Client: What surface does this minibinder cover on its target, toxin YoeB from the Patescibacteria group?

The target sequence is: MIVLPLSFRLEKYLVKRGLKTKHQKQVKLLSQNLRHPGLHVERLEPKSLGFYSFRLDRQFRVIFVYLPEENAIQIVDITDHYQK

The starting binder is: GSKYKYDYIIYVETVPRKSGRPLYVILVHMKEPGSDKEVTVNMLGVENKNNRETYEKIKAFAEKIKKEAKKAGGKLILDEEFVKLKNELLKELQ

This is the structural model for those sequences.
Amino acid sequence: MIVLPLSFRLEKYLVKRGLKTKHQKQVKLLSQNLRHPGLHVERLEPKSLGFYSFRLDRQFRVIFVYLPEENAIQIVDITDHYQK
Amino acid sequence: GSKYKYDYIIYVETVPRKSGRPLYVILVHMKEPGSDKEVTVNMLGVENKNNRETYEKIKAFAEKIKKEAKKAGGKLILDEEFVKLKNELLKELQ
């Protein structure tokens, strides 16, 4: 499973928040096993869009698209976790 | 200052695919005043039959979101307004 490179926007998001090392660790787990329990992969609604998230840490989640024909993942967003 | 002067930022990520039809992912972010917090509050995926036309309509959609944020005067854009604008975009892309 290949995780495609981040866009420049997303690289800057990680750098600004000191998240590069955490992101690299979680991406390695993702590339090896989408079902790794430390990732907490969730499929997002509406399910027809094919969007998923994984936990970067307790505060941040990463949103990605799974590309089965390419055997690849493209990360499309990183968001602050807004719950309590 | 106003309690609810949220900034809305629209990003587009292009997902190239072997099918030859890119997926455009439209992400609507909200920034809270006085904070580095930036939260994704809406997301839309659009498959493209006409790359140039689709890109331009997504840009127009982003400008409509920015106009609605200004009209809200620092309040959150209502979910119903997001649904309305998303439906307009999808209709224009038929």
């Amino acid at each position: 499973m290949i995780v495609l490179p981040l866009s420049f926007r997303l690289e800057k998001y990680l750098v600004k928040r000191g998240l590069k090392t955490k992101h690299q660790k979680q991406v390695k787990l993702l590339s090896q096993n989408l079902r790794h329990p430390g990732l907490h992969v969730e499929r997002l609604e509406p399910k027809s869009l094919g969007f998923y998230s994984f936990r970067l840490d307790r505060q941040f989640r990463v949103i990605f698209v799974y590309l089965p024909e390419e055997n690849a993942i493209q990360i499309v967003d990183i968001t602050d976790h807004y719950q309590k | 200052g106003s309690k609810y002067k949220y900034d809305y930022i629209i990003y587009v990520e292009t997902v190239p695919r072997k099918s030859g039809r890119p997926l455009y992912v439209i992400l609507v972010h909200m920034k809270e005043p006085g904070s580095d917090k930036e939260v994704t509050v809406n997301m839309l995926g659009v498959e493209n039959k006409n790359n140039r036309e689709t890109y331009e309509k997504i840009k127009a959609f982003a400008e409509k979101i920015k106009k609605e944020a200004k009209k809200a005067g620092g309040k959150l854009i209502l979910d119903e307004e997001f649904v309305k604008l998303k439906n307009e975009l999808l209709k224009e892309l038929q």

Consultant: It lies across the target's strands, covering hydrophobic F51, I63, V65, L67 and V76 and polar D77, T79 and D80. Target helices add charged residues, including R9, E69 and E70. The structures and binding changes here are computed, and no measurement confirms them.

Client: Each round mutates the incumbent, the best binder so far. What comes of P16K+R21Y+E88S?

Consultant: A large predicted loss. Binder loop residue P16 only grazes the target, while R21 and E88 make no lasting contact. The mutant has no reliable pose; perhaps proline helps shape the loop.

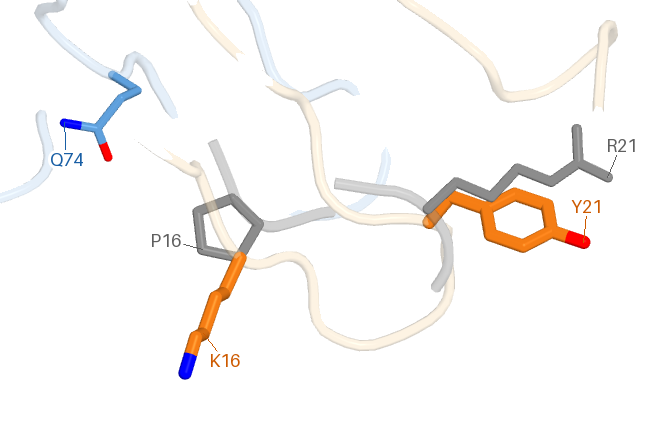
P16K and R21Y are shown near target Q74, with old side chains gray, new ones orange and target residues blue. Here and below, any dashes link polar atoms that lie close in one sampled model; the text goes by what most predictions agree on, which may be fewer bonds.

Client: What about M30R, in strand 2?

Consultant: Predicted binding is improved, and this becomes the incumbent. Neither side chain holds a target contact, so the effect is presumably indirect. Binder R17 gains a salt bridge to target E70 and binder T40 meets target I63, while hydrogen bonds to target S7 and Q74 disappear.

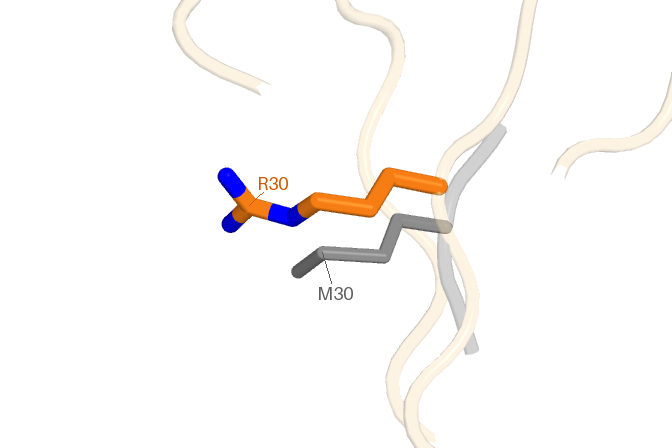
M30R is shown with no target residue close enough to draw.

Client: And V15I+R17Q+K37S?

Consultant: Predicted binding is greatly reduced. In strand 1, isoleucine trades valine's contacts with target L67 and Q74 for V65 and V76. In the binder's loops, Q17 loses the bridge to target E70, and short S37 only brushes target D80, where lysine lies against both D80 and Y82. Any of these could contribute.

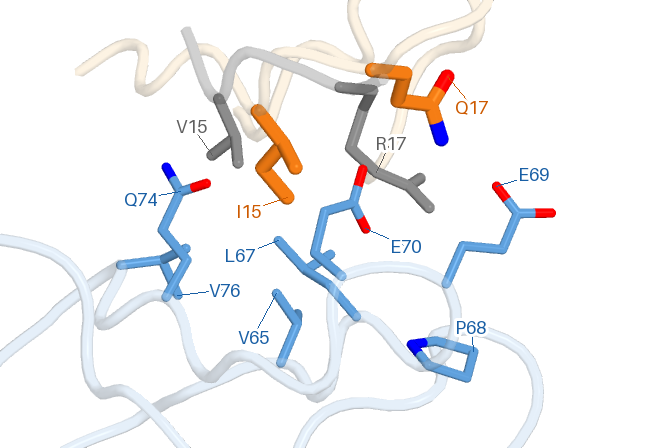
V15I and R17Q appear with target V65, L67, E70, Q74 and V76.

Client: How does E13D+R17N+K37E fare?

Consultant: It is predicted to impair binding severely, leaving no dependable pose. In the incumbent, E13 and R17 form salt bridges with target R9 and E70. K37E would also put a negative charge near target D80, so repulsion is plausible.

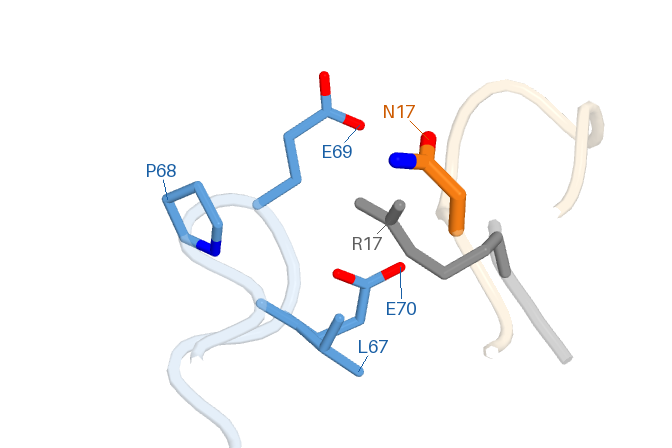
R17N appears with target L67, P68, E69 and E70.

Client: What does V39S do in strand 3?

Consultant: It gives a predicted loss. Both side chains merely skim target T79 and D80, so direct contacts explain little. Binder T40 and M43 lose packing against target I63 and L44, suggesting that valine, a good strand former, steadies this segment.

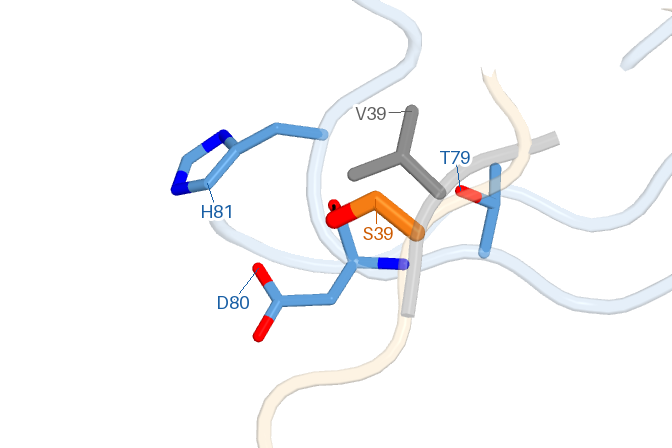
V39S is drawn beside target T79, D80 and H81.

Client: What happens with Y11Q+T40H+L78A?

Consultant: Predicted binding falls sharply. Binder Q11 still meets target R9, and H40 keeps threonine's hydrogen bonds, although binder H29 stops packing against target D77. Histidine may crowd that site, or trimming binder L78, away from the interface in strand 4, may weaken the fold.

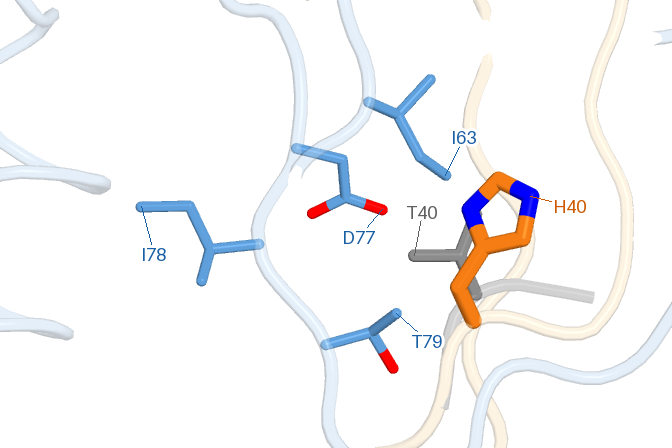
T40H is shown with target I63, D77, I78 and T79.

Client: And L27F+D36E+M43Y?

Consultant: The predicted loss is large. Binder F27 stays against target D77, and Y43 in strand 3 adds a hydrogen bond to it. However, loop residue E36 loses aspartate's salt bridge to target K16 and backbone hydrogen bond to target R17. That loss, or crowding by the rings, may outweigh the added contacts.

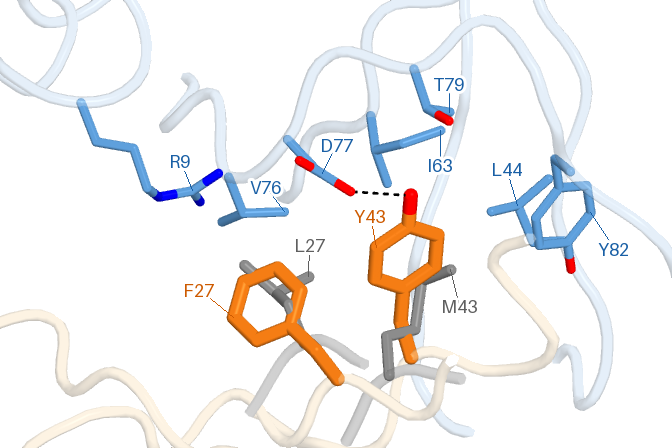
M43Y and L27F appear with target L44, I63, D77 and Y82.

Client: Where does E13M+V15I+L44I land?

Consultant: Predicted binding is essentially unchanged, so the incumbent stays. Binder M13 swaps the salt bridge with target R9 for packing against target Q74 and V76, possibly an even trade. Binder I15 keeps target Q74 but loses L67, and binder position 44 remains peripheral.

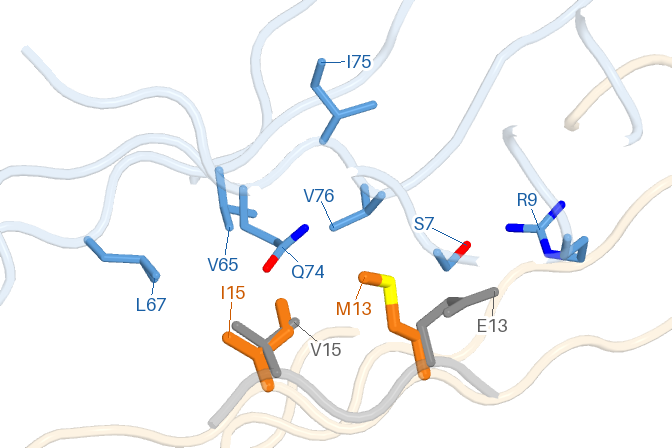
V15I and E13M appear with target R9, L67, Q74 and V76.

Client: What about E80I, in helix 2?

Consultant: There is no appreciable predicted change, and it is not kept. Neither residue engages the target. Binder R17 loses its bridge to target E70, which suggests that pairing is dispensable.

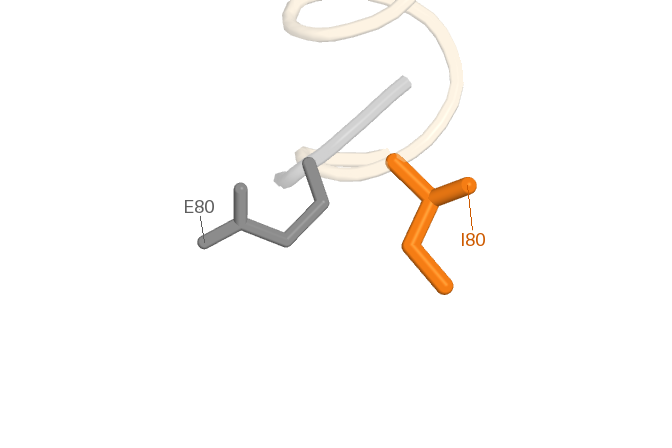
E80I is shown with the old binder laid onto the new pose and no target residue within drawing range.

Client: How about the loop mutations R17W+K37R+D79E?

Consultant: Predicted binding is reduced. Binder W17 lies against target V65 and L67 and leaves E70, which binder K18 also releases. Binder R37 bridges to target D80 but gives up Y82, while binder position 79 stays out of contact. The bulky tryptophan may displace its loop.

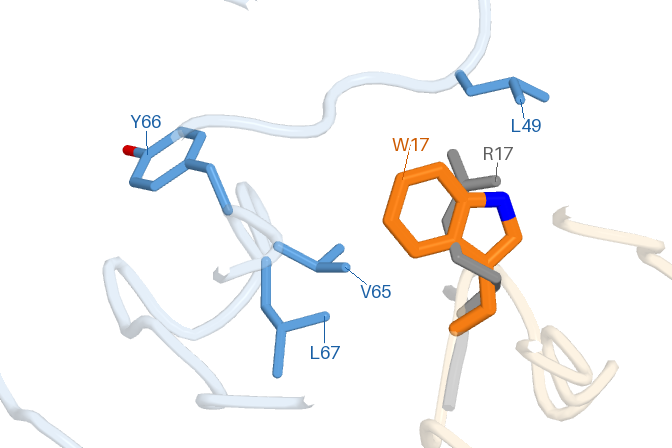
R17W appears near target L49, V65 and L67, with the old binder laid onto the new pose.

Client: What follows from G1M+R17Q+T40N?

Consultant: A predicted gain, making this the incumbent. Binder N40 preserves the hydrogen bonds to target D77 and T79, and packs against T79 instead of I63. Binder M1 makes no stable contact and Q17 only grazes the target, while E13 gains contacts with target S7, R9 and V76. No mutation earns sole credit, but R17Q is evidently tolerable here.

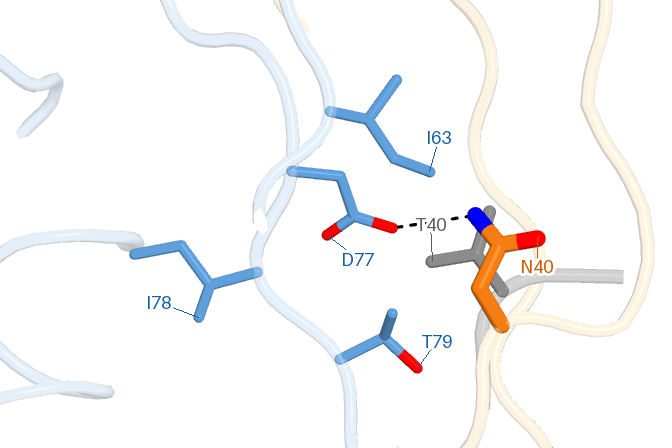
T40N is drawn with target I63, D77, I78 and T79.

Client: And L27Y+R30Q+V39Q on that background?

Consultant: It is predicted to impair binding. In strand 2, Y27 adds a hydrogen bond to target R9, but binder Q39 loses valine's packing against target Y82. R30Q also removes the arginine favored earlier, so several causes are possible.

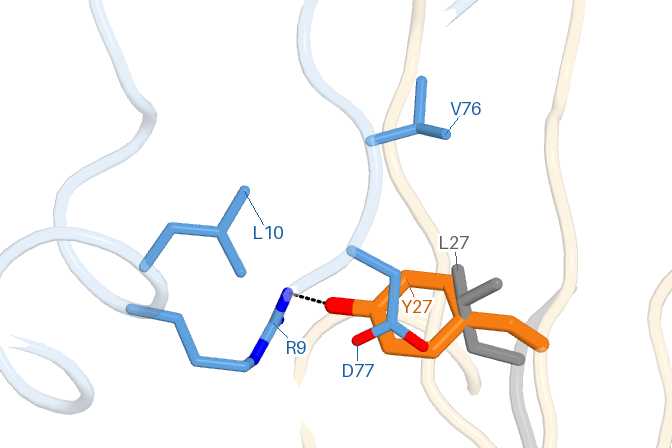
L27Y is shown beside target R9, L10, V76 and D77.

Client: What does Y11H+E13I+E38F give?

Consultant: A steep predicted loss. Binder H11 and I13 both let go of target R9, with isoleucine retaining only target V76. Binder F38 loses the backbone pairing with target D80. Two separate parts of the interface appear to loosen together.

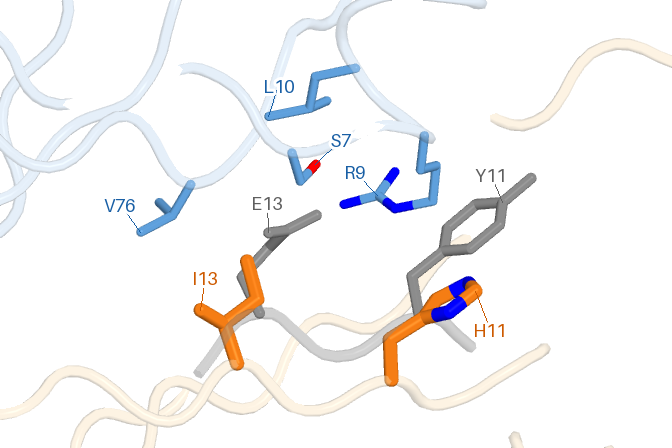
E13I and Y11H appear with target S7, R9, L10 and V76.

Client: How does L27F+H29T+M43L compare?

Consultant: Predicted binding is much reduced, with no trustworthy pose to inspect. In the incumbent, L27 and H29 meet target D77, and M43 covers target F51 and I63. Threonine may be too short to replace histidine's hydrogen bond, though this round cannot isolate that.

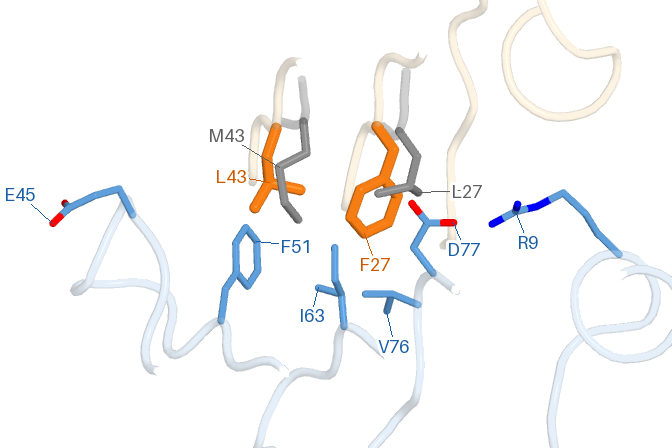
L27F and M43L appear with target F51, I63, V76 and D77.

Client: What about Y11Q+E13I+V25Y?

Consultant: It brings a large predicted loss, and the pose shifts. Binder Q11 still touches target R9, but I13 cannot form glutamate's salt bridge. In strand 2, Y25 adds target V65 to valine's partners, F51 and V76; its bulk may push the binder aside.

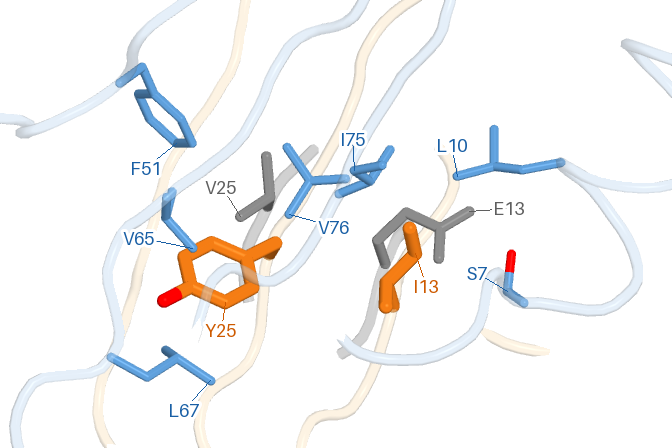
E13I and V25Y appear with target S7, F51, V65 and V76.

Client: And E13W+K18D+V25M?

Consultant: It is predicted to impair binding heavily, and no credible pose emerges. Binder K18 normally rests against target E69 and E70, which could repel aspartate. Tryptophan also removes the charge facing target R9, and methionine lengthens the side chain facing target F51.

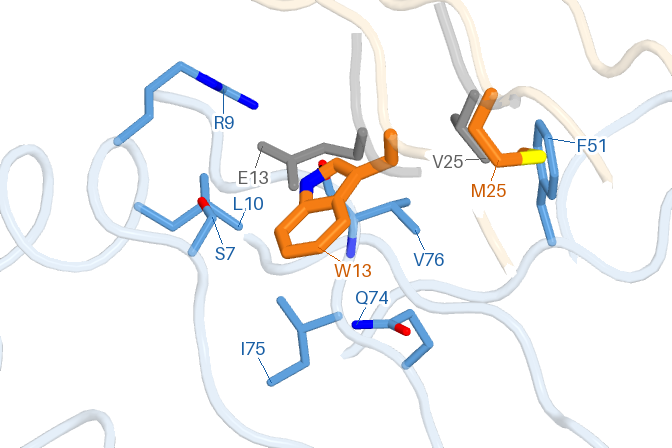
E13W and V25M appear with target S7, R9, F51 and V76.

Client: What does the reversion N40T do?

Consultant: Predicted binding is about the same, so N40 stays. Threonine also hydrogen-bonds to target D77 and T79, and it regains I63. The earlier gain therefore probably owes little to T40N, leaving G1M and R17Q unresolved.

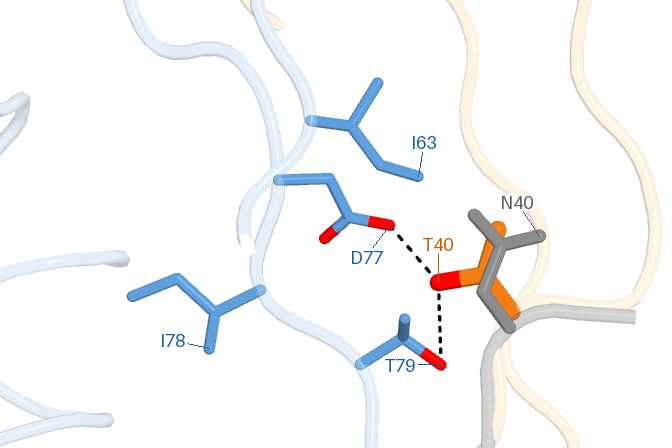
N40T is shown with target I63, D77, I78 and T79.

Client: Which design is best overall?

Consultant: The one carrying G1M+R17Q+M30R+T40N, with a confidently modelled interface and a large predicted gain over the start. Its sequence is: MSKYKYDYIIYVETVPQKSGRPLYVILVHRKEPGSDKEVNVNMLGVENKNNRETYEKIKAFAEKIKKEAKKAGGKLILDEEFVKLKNELLKELQ

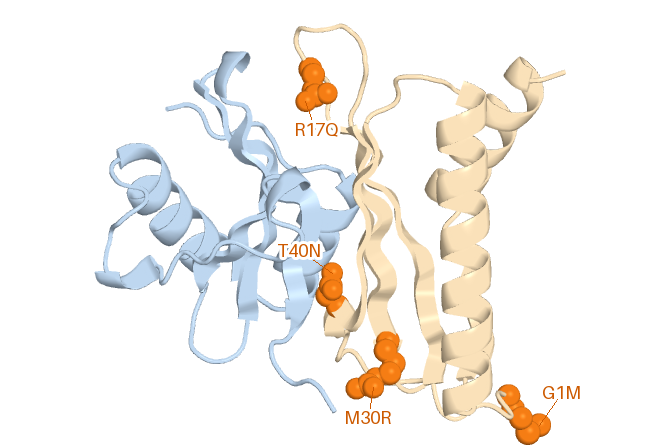
The final complex shows the target in pale blue and the binder in pale orange, with side chains that differ from the start as orange spheres.

Client: So what does this target want from a binder?

Consultant: The predictions favor modestly sized hydrophobic side chains over its strands: binder V15 on target V65 and L67, binder V25 on target F51 and V76, and binder M43 on target F51 and I63. Target D77 suits packing from binder L27 and hydrogen bonds from H29 and either asparagine or threonine at 40.

Around that center, they favor binder Y11 and E13 at target R9, although methionine at 13 is tolerated in one combination. They also favor binder K18 and K37 beside acidic target residues, V39 against target Y82, and intact backbone hydrogen bonds from binder D36 and E38. Binder R30 seems to help indirectly, and position 17 needs no salt bridge.

They disfavor aromatic rings at binder 25, 27 and 43, acids at 18 and 37, and polar replacements at 39. Apart from V39S, those warnings rest on combined mutations, so each is tentative.